# Shaping an antibody Fv against a Pseudovibrio DUF1476 protein

An arginine projects from a helix of the target, a DUF1476 domain-containing protein from Pseudovibrio, and meets aspartates from both chains of the starting antibody Fv. Nearby lie a tryptophan, a lysine, several glutamines and a short loop.

Target sequence: MTTFDNREKSFEHGFAIGSELAFKARARRNQMIGLWAGEKLGMDAAAADAYASELVALDLKPEADDVVFERIAEDFAKAGVAQSHHQIRRNMMQMQIEAERQVRESV

Starting design: VH: EVQLVQSGAELKKPGESLKISCKASGYSITSHATVWVRQMPGEGLEWMGSINLGESDIRYSLSFEGRVTFSVDKSTTTAYLQWSSLKVSDSAIYYCARLEEEEGIFDYLDPWGQGTLVTVSS VL: DIVMTQSPSSLSASVGDRVTITCRASQSILQSLNWYQQKPGKAPKVLIYAADKLESGIPSRFSGSGSGSHFTLTISSLQPEDFATYYCQEDFDDSSYTFGQGTKVEIK

The two are predicted to dock like this:
């Protein structure tokens, strides 16, 4: 096994583990924020689950702008939901922290 | 030094209008929301709503929507709470407070103004 | 709206006592909970934010704990200046920012 091969495997294992945990946490955050937003939009539980799943799917690109924030902000504006952009951003950040905690504990 | 200084006590009659002030110093009033809180005599604290001109956002609790108006004058760094027609049940202490953001994600009220006592009696 | 319920509504305690006040939310608010102290005739003052973070300048005898829907404020050794009313507040929902009903602490 060459030095290059050992370095690449170590990097991939560390990167894959870190990337997998980060991806799981972001997806879990999007699930939580989607359920919250669905409730504010007046959705029942099944519709809120579907909405959250749409947000998870929407945010598959790790380097994308925050398409989840923009989607929620647009939907709230159309529905006249009284939650501010500040509230959306803050809830997303708090739910990211909680999602990271949950993912770390499940490992 | 960050401070909120409120206008003095008011004695009013039912049906009169009133506008009370909350002057901010030591920070930009457009960089934070200003929150209004009511405290009825001998009661707890009650969130009335907030105004954040920096985000073009004014929020009223359901109990106060249509009953009060919030405004901000940037040139004097002053927030206002006003009634078009006072009721005896509006007698209370009214506080303004700055919505502080710690670490960008935790919201709490700091500082508070000293409060304005409003007494409405016939 | 999120309902915030404090317990007890009032208590009497002696200097040096350990005092615990609880706050319950009607739904999970994660760690979006603040504690305020209000002394008679004065404006409220923040003690703790984010459930367990002590504000600068607040004595270390004050501590907060909890997450989700159950939170506590603890005063490890009650002092005469701690006679006040204590309020929890959720900062999870900016359409409500609901306060608990308050807990009055009286010194025997």
């Amino acid at each position: 096994m060459t030095t290059f091969d050992n370095r690449e495997k170590s990097f991939e294992h560390g990167f894959a583990i870190g990337s997998e945990l980060a991806f799981k946490a972001r997806a879990r955050r999007n699930q939580m924020i989607g359920l919250w937003a669905g409730e504010k939009l007046g959705m029942d539980a099944a519709a809120a689950d579907a909405y959250a799943s749409e947000l998870v799917a929407l945010d598959l690109k790790p380097e994308a702008d925050d398409v989840v924030f923009e989607r929620i902000a647009e939907d709230f504006a159309k529905a006249g939901v009284a939650q501010s952009h500040h509230q959306i951003r803050r809830n997303m950040m708090q739910m990211q922290i909680e999602a990271e905690r949950q993912v770390r504990e499940s490992v | 030094e960050v401070q909120l200084v409120q206008s003095g006590a008011e004695l009013k009659k039912p049906g009169e209008s009133l506008k009370i002030s909350c002057k901010a110093s030591g920070y930009s009033i457009t960089s934070h929301a200003t929150v209004w809180v009511r405290q009825m005599p001998g009661e707890g604290l009650e969130w009335m709503g907030s105004i954040n001109l920096g985000e073009s956002d004014i929020r009223y609790s359901l109990s106060f929507e249509g009953r009060v108006t919030f405004s901000v004058d940037k040139s004097t760094t002053t927030a206002y709470l006003q009634w078009s027609s006072l009721k005896v049940s509006d007698s209370a202490i009214y506080y303004c407070a700055r919505l502080e953001e710690e670490e960008g994600i935790f919201d709490y009220l700091d500082p508070w103004g000293q409060g304005t006592l409003v007494t409405v009696s016939s | 709206d999120i309902v915030m319920t404090q317990s007890p509504s009032s208590l009497s305690a002696s200097v040096g006592d350990r005092v615990t006040i609880t706050c319950r939310a009607s739904q999970s608010i994660l760690q979006s909970l603040n504690w305020y102290q209000q002394k008679p005739g004065k404006a409220p003052k923040v003690l703790i934010y984010a459930a367990d973070k002590l504000e600068s300048g607040i004595p270390s005898r004050f501590s907060g704990s909890g997450s989700g829907s159950h939170f506590t404020l603890t005063i490890s050794s009650l002092q005469p200046e701690d006679f006040a009313t204590y309020y929890c507040q959720e900062d999870f929902d900016d359409s409500s920012y609901t306060f608990g009903q308050g807990t009055k602490v009286e010194i025997k």

All structures and binding outcomes here are computed by a model, not measured. HC and LC mark the binder's heavy and light chains, each numbered sequentially, and residues without either label belong to the target. Each trial alters the current lead, the best design so far.

## Trial 1: LC F92Y

LC F92, in CDR-L3, packs against W36 and hydrogen-bonds to Q87 through its backbone. Is the tyrosine variant predicted to bind less well than the starting design?

Prediction: Yes, less well. Tyrosine keeps both interactions, although HC D107 stops packing against H86. The added hydroxyl may be unwelcome here, but the contacts offer no clear explanation.

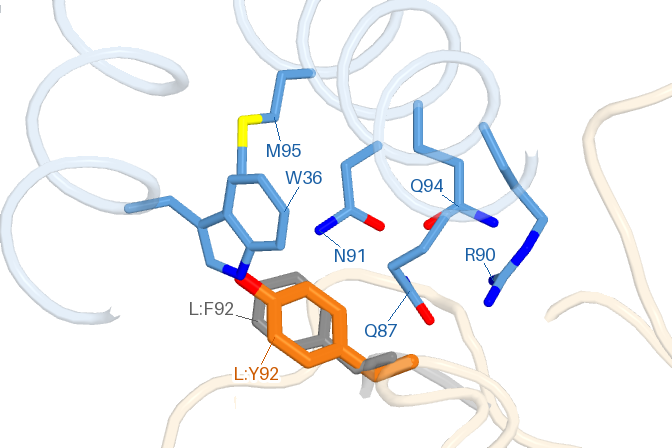
LC F92Y near W36, Q87 and M95, with the old side chain gray, the new one orange and target residues blue. In every panel, a dashed line is a polar contact in that particular model; a bond that most other predictions lack is treated as absent in the text.

## Trial 2: LC S32F

LC S32, in CDR-L1, hydrogen-bonds to Q94. Does the phenylalanine variant hold the target more tightly in the model?

Prediction: Seemingly not; its grip loosens greatly. No reliable pose emerges. The ring cannot make serine's hydrogen bond and is probably too large for the space.

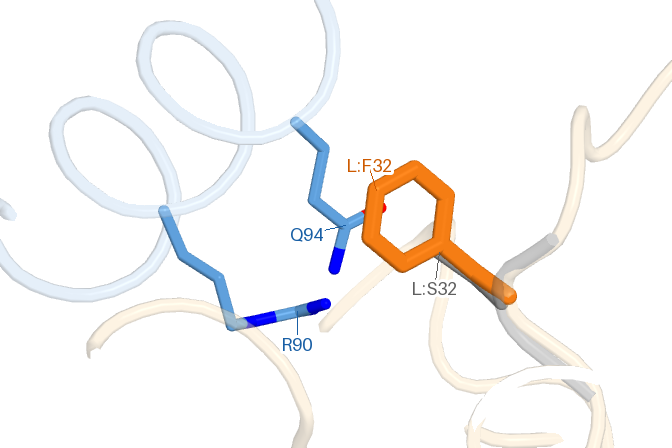
LC S32F laid onto the earlier design's pose, beside R90 and Q94.

## Trial 3: LC D93E

LC D93, in CDR-L3, forms a salt bridge with K40 and a hydrogen bond with Q83. Would glutamate be expected to compromise the hold?

Prediction: Unlikely; the hold probably stays about the same. Glutamate keeps the salt bridge and hydrogen-bonds to W36 in place of Q83, but approaches the like-charged E39. These effects may cancel. The starting design remains the current lead.

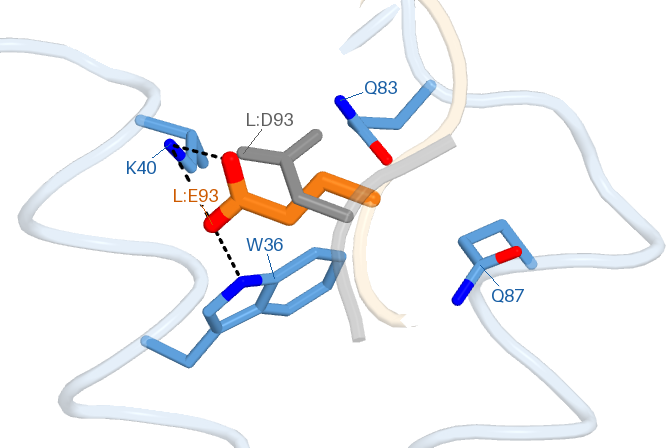
LC D93E with W36, K40 and Q83.

## Trial 4: LC D91Q and LC D94F

In CDR-L3, LC D91 meets R90 with a salt bridge and a backbone hydrogen bond. LC D94 hydrogen-bonds to S84 and Q87 and packs against the latter. Is this double variant predicted to bind less well than the current lead?

Prediction: No, it binds better, and both swaps are carried forward. LC Q91 keeps only the backbone bond, while LC F94 lies against Q87 and R90. The pose shifts, letting HC E55 bond to S84, HC D57 bond to Q87 and HC I105 pack against I97. The new arrangement may outweigh the lost salt bridge, but this trial cannot credit either swap alone.

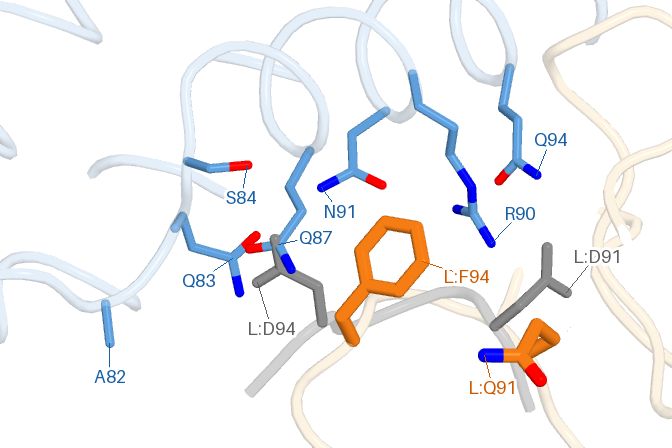
LC D91Q and LC D94F with S84, Q87 and R90.

## Trial 5: HC D107I

HC D107, in CDR-H3, forms a salt bridge with R90. Does the isoleucine variant hold on more tightly in the model?

Prediction: Seemingly yes, and it becomes the current lead. Isoleucine packs against R90, which also gains hydrogen bonds from LC S32 and the HC I105 backbone, while some contacts with Q94, I97 and R101 disappear. Arginine has a hydrocarbon stem as well as a charged tip, and here it may be better served by packing and neutral partners than by a carboxylate.

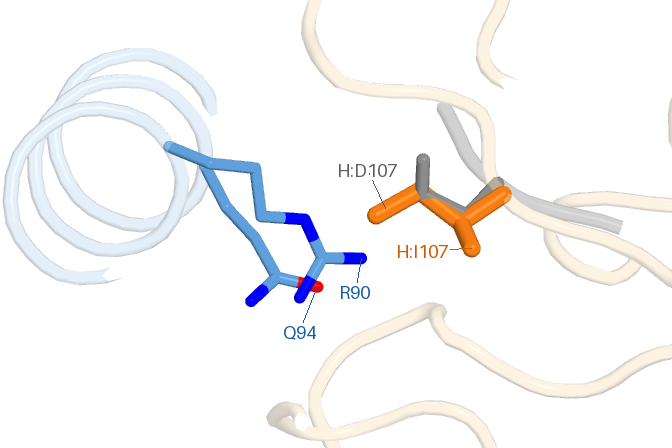
HC D107I with R90 and Q94.

## Trial 6: LC D93T and LC S95K

In the current lead, LC D93 packs against and hydrogen-bonds to W36 and pairs with K40. LC S95, also in CDR-L3, hydrogen-bonds to K40 and Q83. Would these swaps be expected to compromise the hold?

Prediction: Yes, likely severely. The model finds no dependable pose. Removing an acid and adding a lysine near K40 could turn attraction into repulsion, though the two effects cannot be separated.

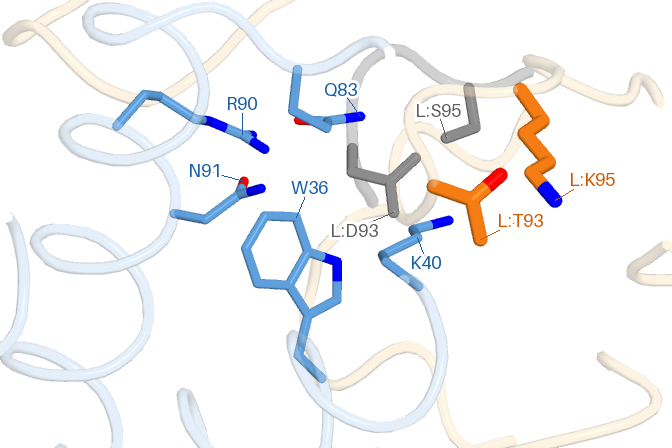
LC D93T and LC S95K laid onto the earlier design's pose, near W36, K40 and Q83.

## Trial 7: LC D93Y

This time LC D93, the partner of W36 and K40, changes alone. Is the tyrosine variant predicted to bind less well than the current lead?

Prediction: Yes, far less well, and its placement is uncertain. Since glutamate is tolerated in trial 3, the missing negative charge is a plausible cause, perhaps compounded by the ring's bulk.

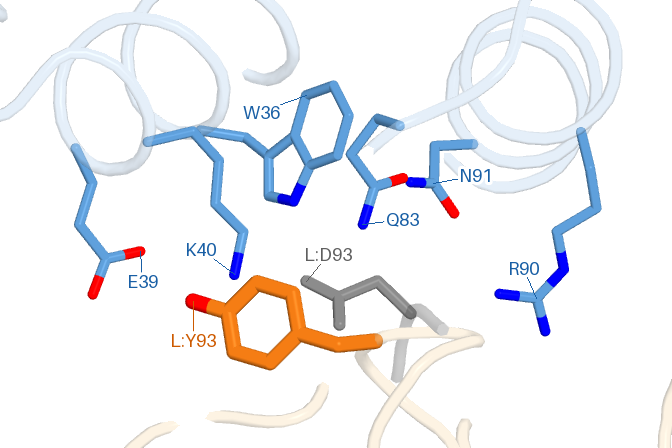
LC D93Y laid onto the earlier design's pose, near W36, E39 and K40.

## Trial 8: HC R59Q

HC R59, in CDR-H2, packs against A82 and hydrogen-bonds to its backbone and to Q87. Does the glutamine variant grip more tightly in the model?

Prediction: Seemingly not; its grip loosens. Glutamine keeps the Q87 bond but loses A82, and LC S32 lets go of R90. The shorter side chain probably cannot span both the target's loop and its helix.

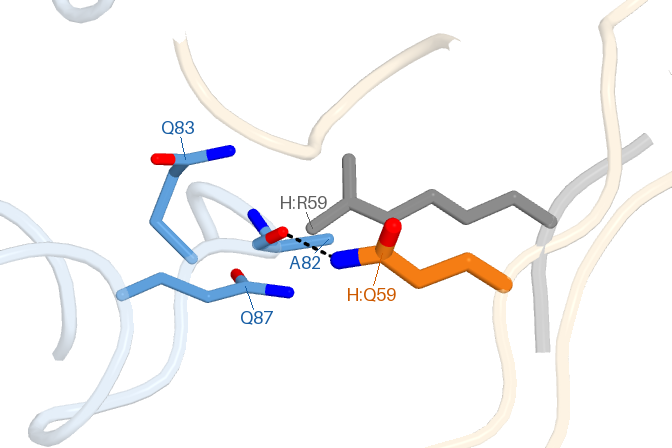
HC R59Q with A82, Q83 and Q87.

## Trial 9: HC I107D and LC F92N

HC I107 packs against R90. LC F92 now rests on W36 and M95, with its backbone bonded to R90 and Q94. Would aspartate and asparagine in their places be expected to compromise the hold?

Prediction: Yes, likely by a wide margin. The pose moves, and HC D107 and HC E101 form salt bridges with R90, but LC N92 makes no lasting target contact. Undoing trial 5 and removing the ring may both contribute; the added charge pairs do not appear to compensate.

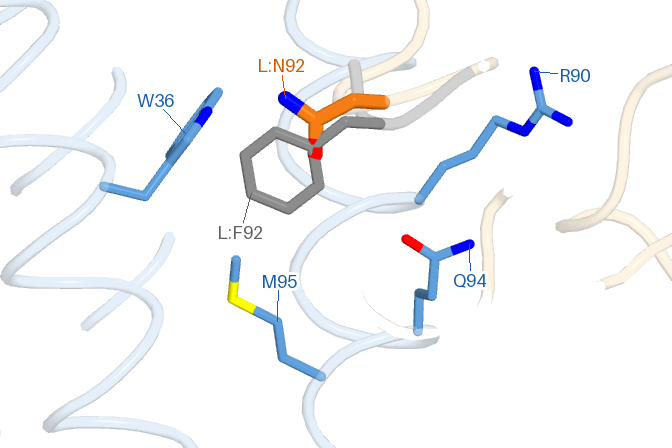
LC F92N with W36, R90, Q94 and M95.

## Trial 10: LC F94D

LC F94 packs against Q87 and R90. Is the variant that restores aspartate predicted to bind less well than the current lead?

Prediction: No, about as well. In a shifted pose, aspartate bonds to Q83 and S84 and packs against Q87, while HC E55 switches from S84 to H86. Polar bonds seem able to stand in for the ring. This hints that LC D91Q matters to the gain in trial 4, although HC 107 has changed since. The current lead keeps LC F94.

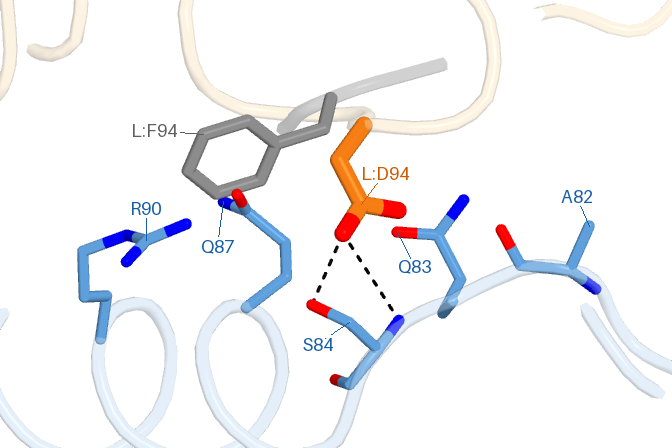
LC F94D with Q83, S84, Q87 and R90.

## Trial 11: LC F94L

The same ring against Q87 and R90 now gives way to leucine. Does this variant hold on more tightly in the model?

Prediction: Seemingly not; its grip loosens sharply. Leucine packs against Q87 alone, the pose shifts, and HC E55 and HC D57 lose their bonds to S84 and Q87. It apparently offers neither phenylalanine's broad face nor aspartate's hydrogen bonds.

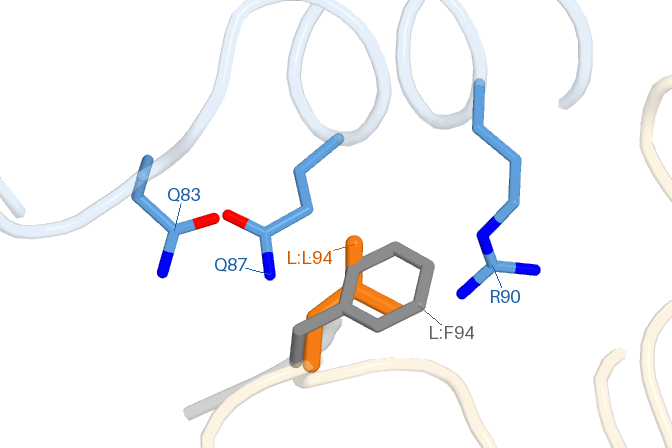
LC F94L with Q83, Q87 and R90.

## Trial 12: HC I107T and LC S95N

HC I107 lies against R90, and LC S95 bonds to K40 and Q83. Would threonine and asparagine be expected to compromise the hold?

Prediction: Unlikely; the hold probably stays similar. Threonine hydrogen-bonds to R90, while asparagine only grazes K40 and Q83. HC I105 and HC F106 gain packing against Q94 and I97, respectively, and LC S32 loses R90. Both swaps may be mild, or one may offset the other. Neither is kept.

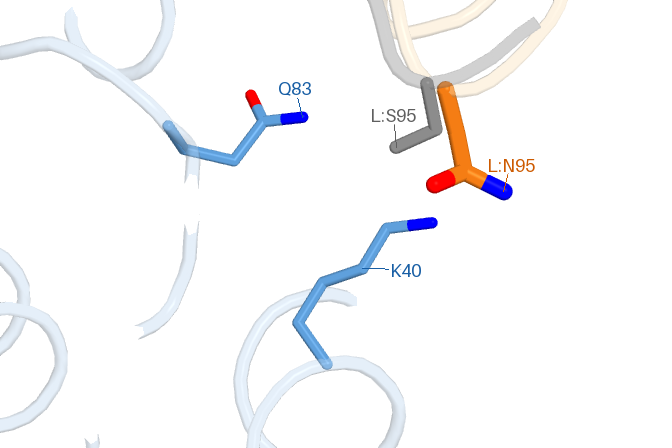
LC S95N with K40 and Q83.

## Trial 13: LC F92L and LC F94S

LC F92 covers W36 and M95, and LC F94 covers Q87 and R90. Is a variant without these rings predicted to bind less well than the current lead?

Prediction: Yes, much less well. Leucine loses W36 and M95 and only brushes R90, N91 and Q94. Serine bonds to Q83 and Q87, but LC S32 and LC Q91 lose their bonds to R90. Since a polar residue can serve at LC 94, suspicion falls on LC F92L, though neither swap is tested alone.

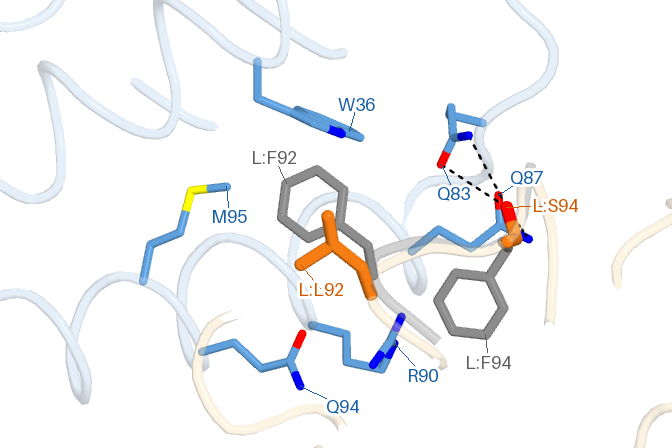
LC F92L and LC F94S with W36, Q87, R90 and M95.

## Trial 14: HC I107D and LC S95P

HC I107 supplies packing against R90, and LC S95 supplies hydrogen bonds to K40 and Q83. Does the variant with aspartate and proline grip more tightly in the model?

Prediction: Seemingly not; its grip weakens greatly. Aspartate engages H86 and R90, but proline makes only faint contact with Q83. The pose shifts, and CDR-H2 loses hydrogen bonds to S84 and Q87. Proline may distort CDR-L3, adding to the likely cost of reversing trial 5.

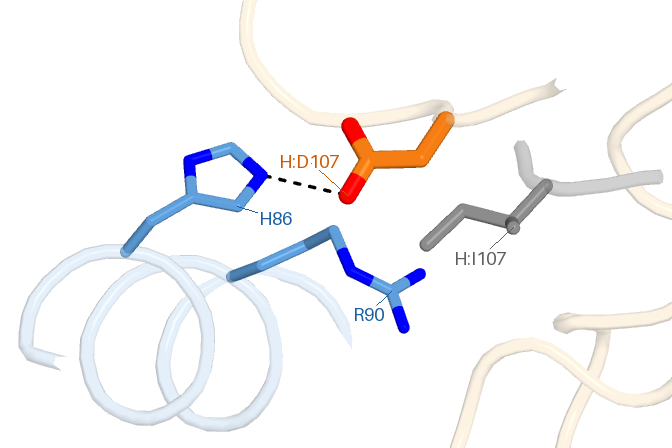
HC I107D with H86 and R90.

## Trial 15: LC F92K

LC F92 packs against W36 and M95 while its backbone holds R90 and Q94. Would lysine be expected to compromise the hold?

Prediction: Yes, likely to a large degree. Lysine forms a salt bridge with E39 but gives up all those contacts, and LC L30 and LC S32 lose Q94 and R90, respectively. The nonpolar patch seems to need a ring and, given the tyrosine result, preferably one without a hydroxyl.

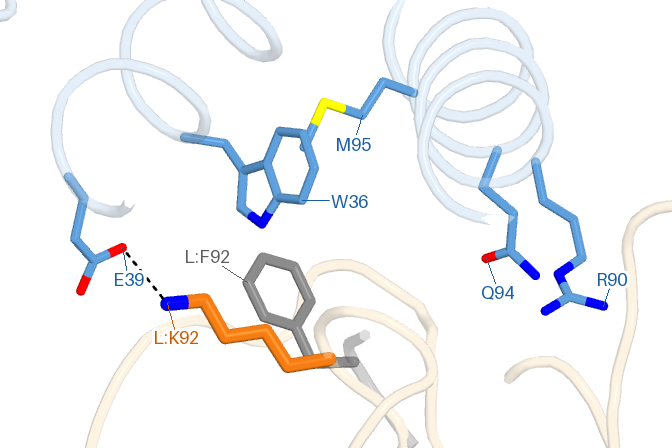
LC F92K with W36, E39 and M95.

## Trial 16: LC S32W

LC S32 hydrogen-bonds to R90 and Q94 in the current lead. Is the tryptophan variant predicted to bind less well?

Prediction: Yes, far less well. As with phenylalanine, no convincing pose is found, suggesting that this polar spot has no room for a large ring.

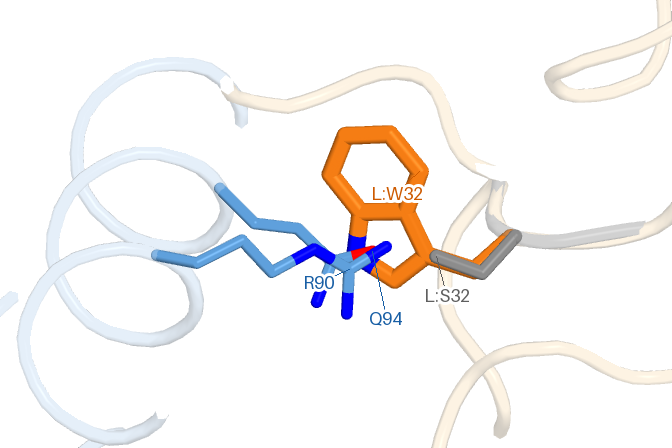
LC S32W laid onto the earlier design's pose, beside R90 and Q94.

## The resulting design

The best design overall comes from trial 5 and carries HC D107I, LC D91Q and LC D94F. It is predicted to bind far better than the start, with moderate confidence in the modelled interface.

Final design: VH: EVQLVQSGAELKKPGESLKISCKASGYSITSHATVWVRQMPGEGLEWMGSINLGESDIRYSLSFEGRVTFSVDKSTTTAYLQWSSLKVSDSAIYYCARLEEEEGIFIYLDPWGQGTLVTVSS VL: DIVMTQSPSSLSASVGDRVTITCRASQSILQSLNWYQQKPGKAPKVLIYAADKLESGIPSRFSGSGSGSHFTLTISSLQPEDFATYYCQEQFDFSSYTFGQGTKVEIK

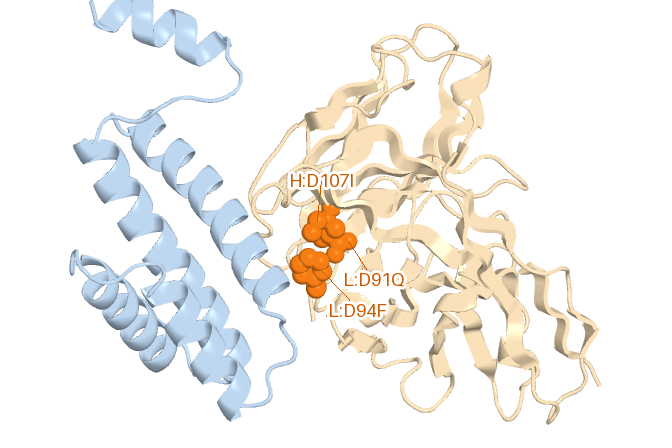
The whole final complex, with the target pale blue, the binder pale orange and the side chains that differ from the start as orange spheres.

## What this target wants from a binder

The predictions favor surrounding R90 with packing and neutral hydrogen bonds: isoleucine at HC 107, possibly threonine, with glutamine at LC 91 and a small polar serine at LC 32. They favor phenylalanine at LC 92 against W36 and M95, an acid at LC 93 facing K40, and arginine at HC 59 reaching A82 and Q87. LC 94 can use either phenylalanine's packing or aspartate's hydrogen bonds.

They argue against aspartate at HC 107, large rings at LC 32, tyrosine at LC 93, leucine at LC 94, glutamine at HC 59 and every tested replacement of LC F92. Lysine and proline at LC 95 are suspect too, though each is seen only alongside another swap. At this site, a modelled salt bridge is no guarantee of a better design: the one to K40 seems worth keeping, while those to R90 appear dispensable.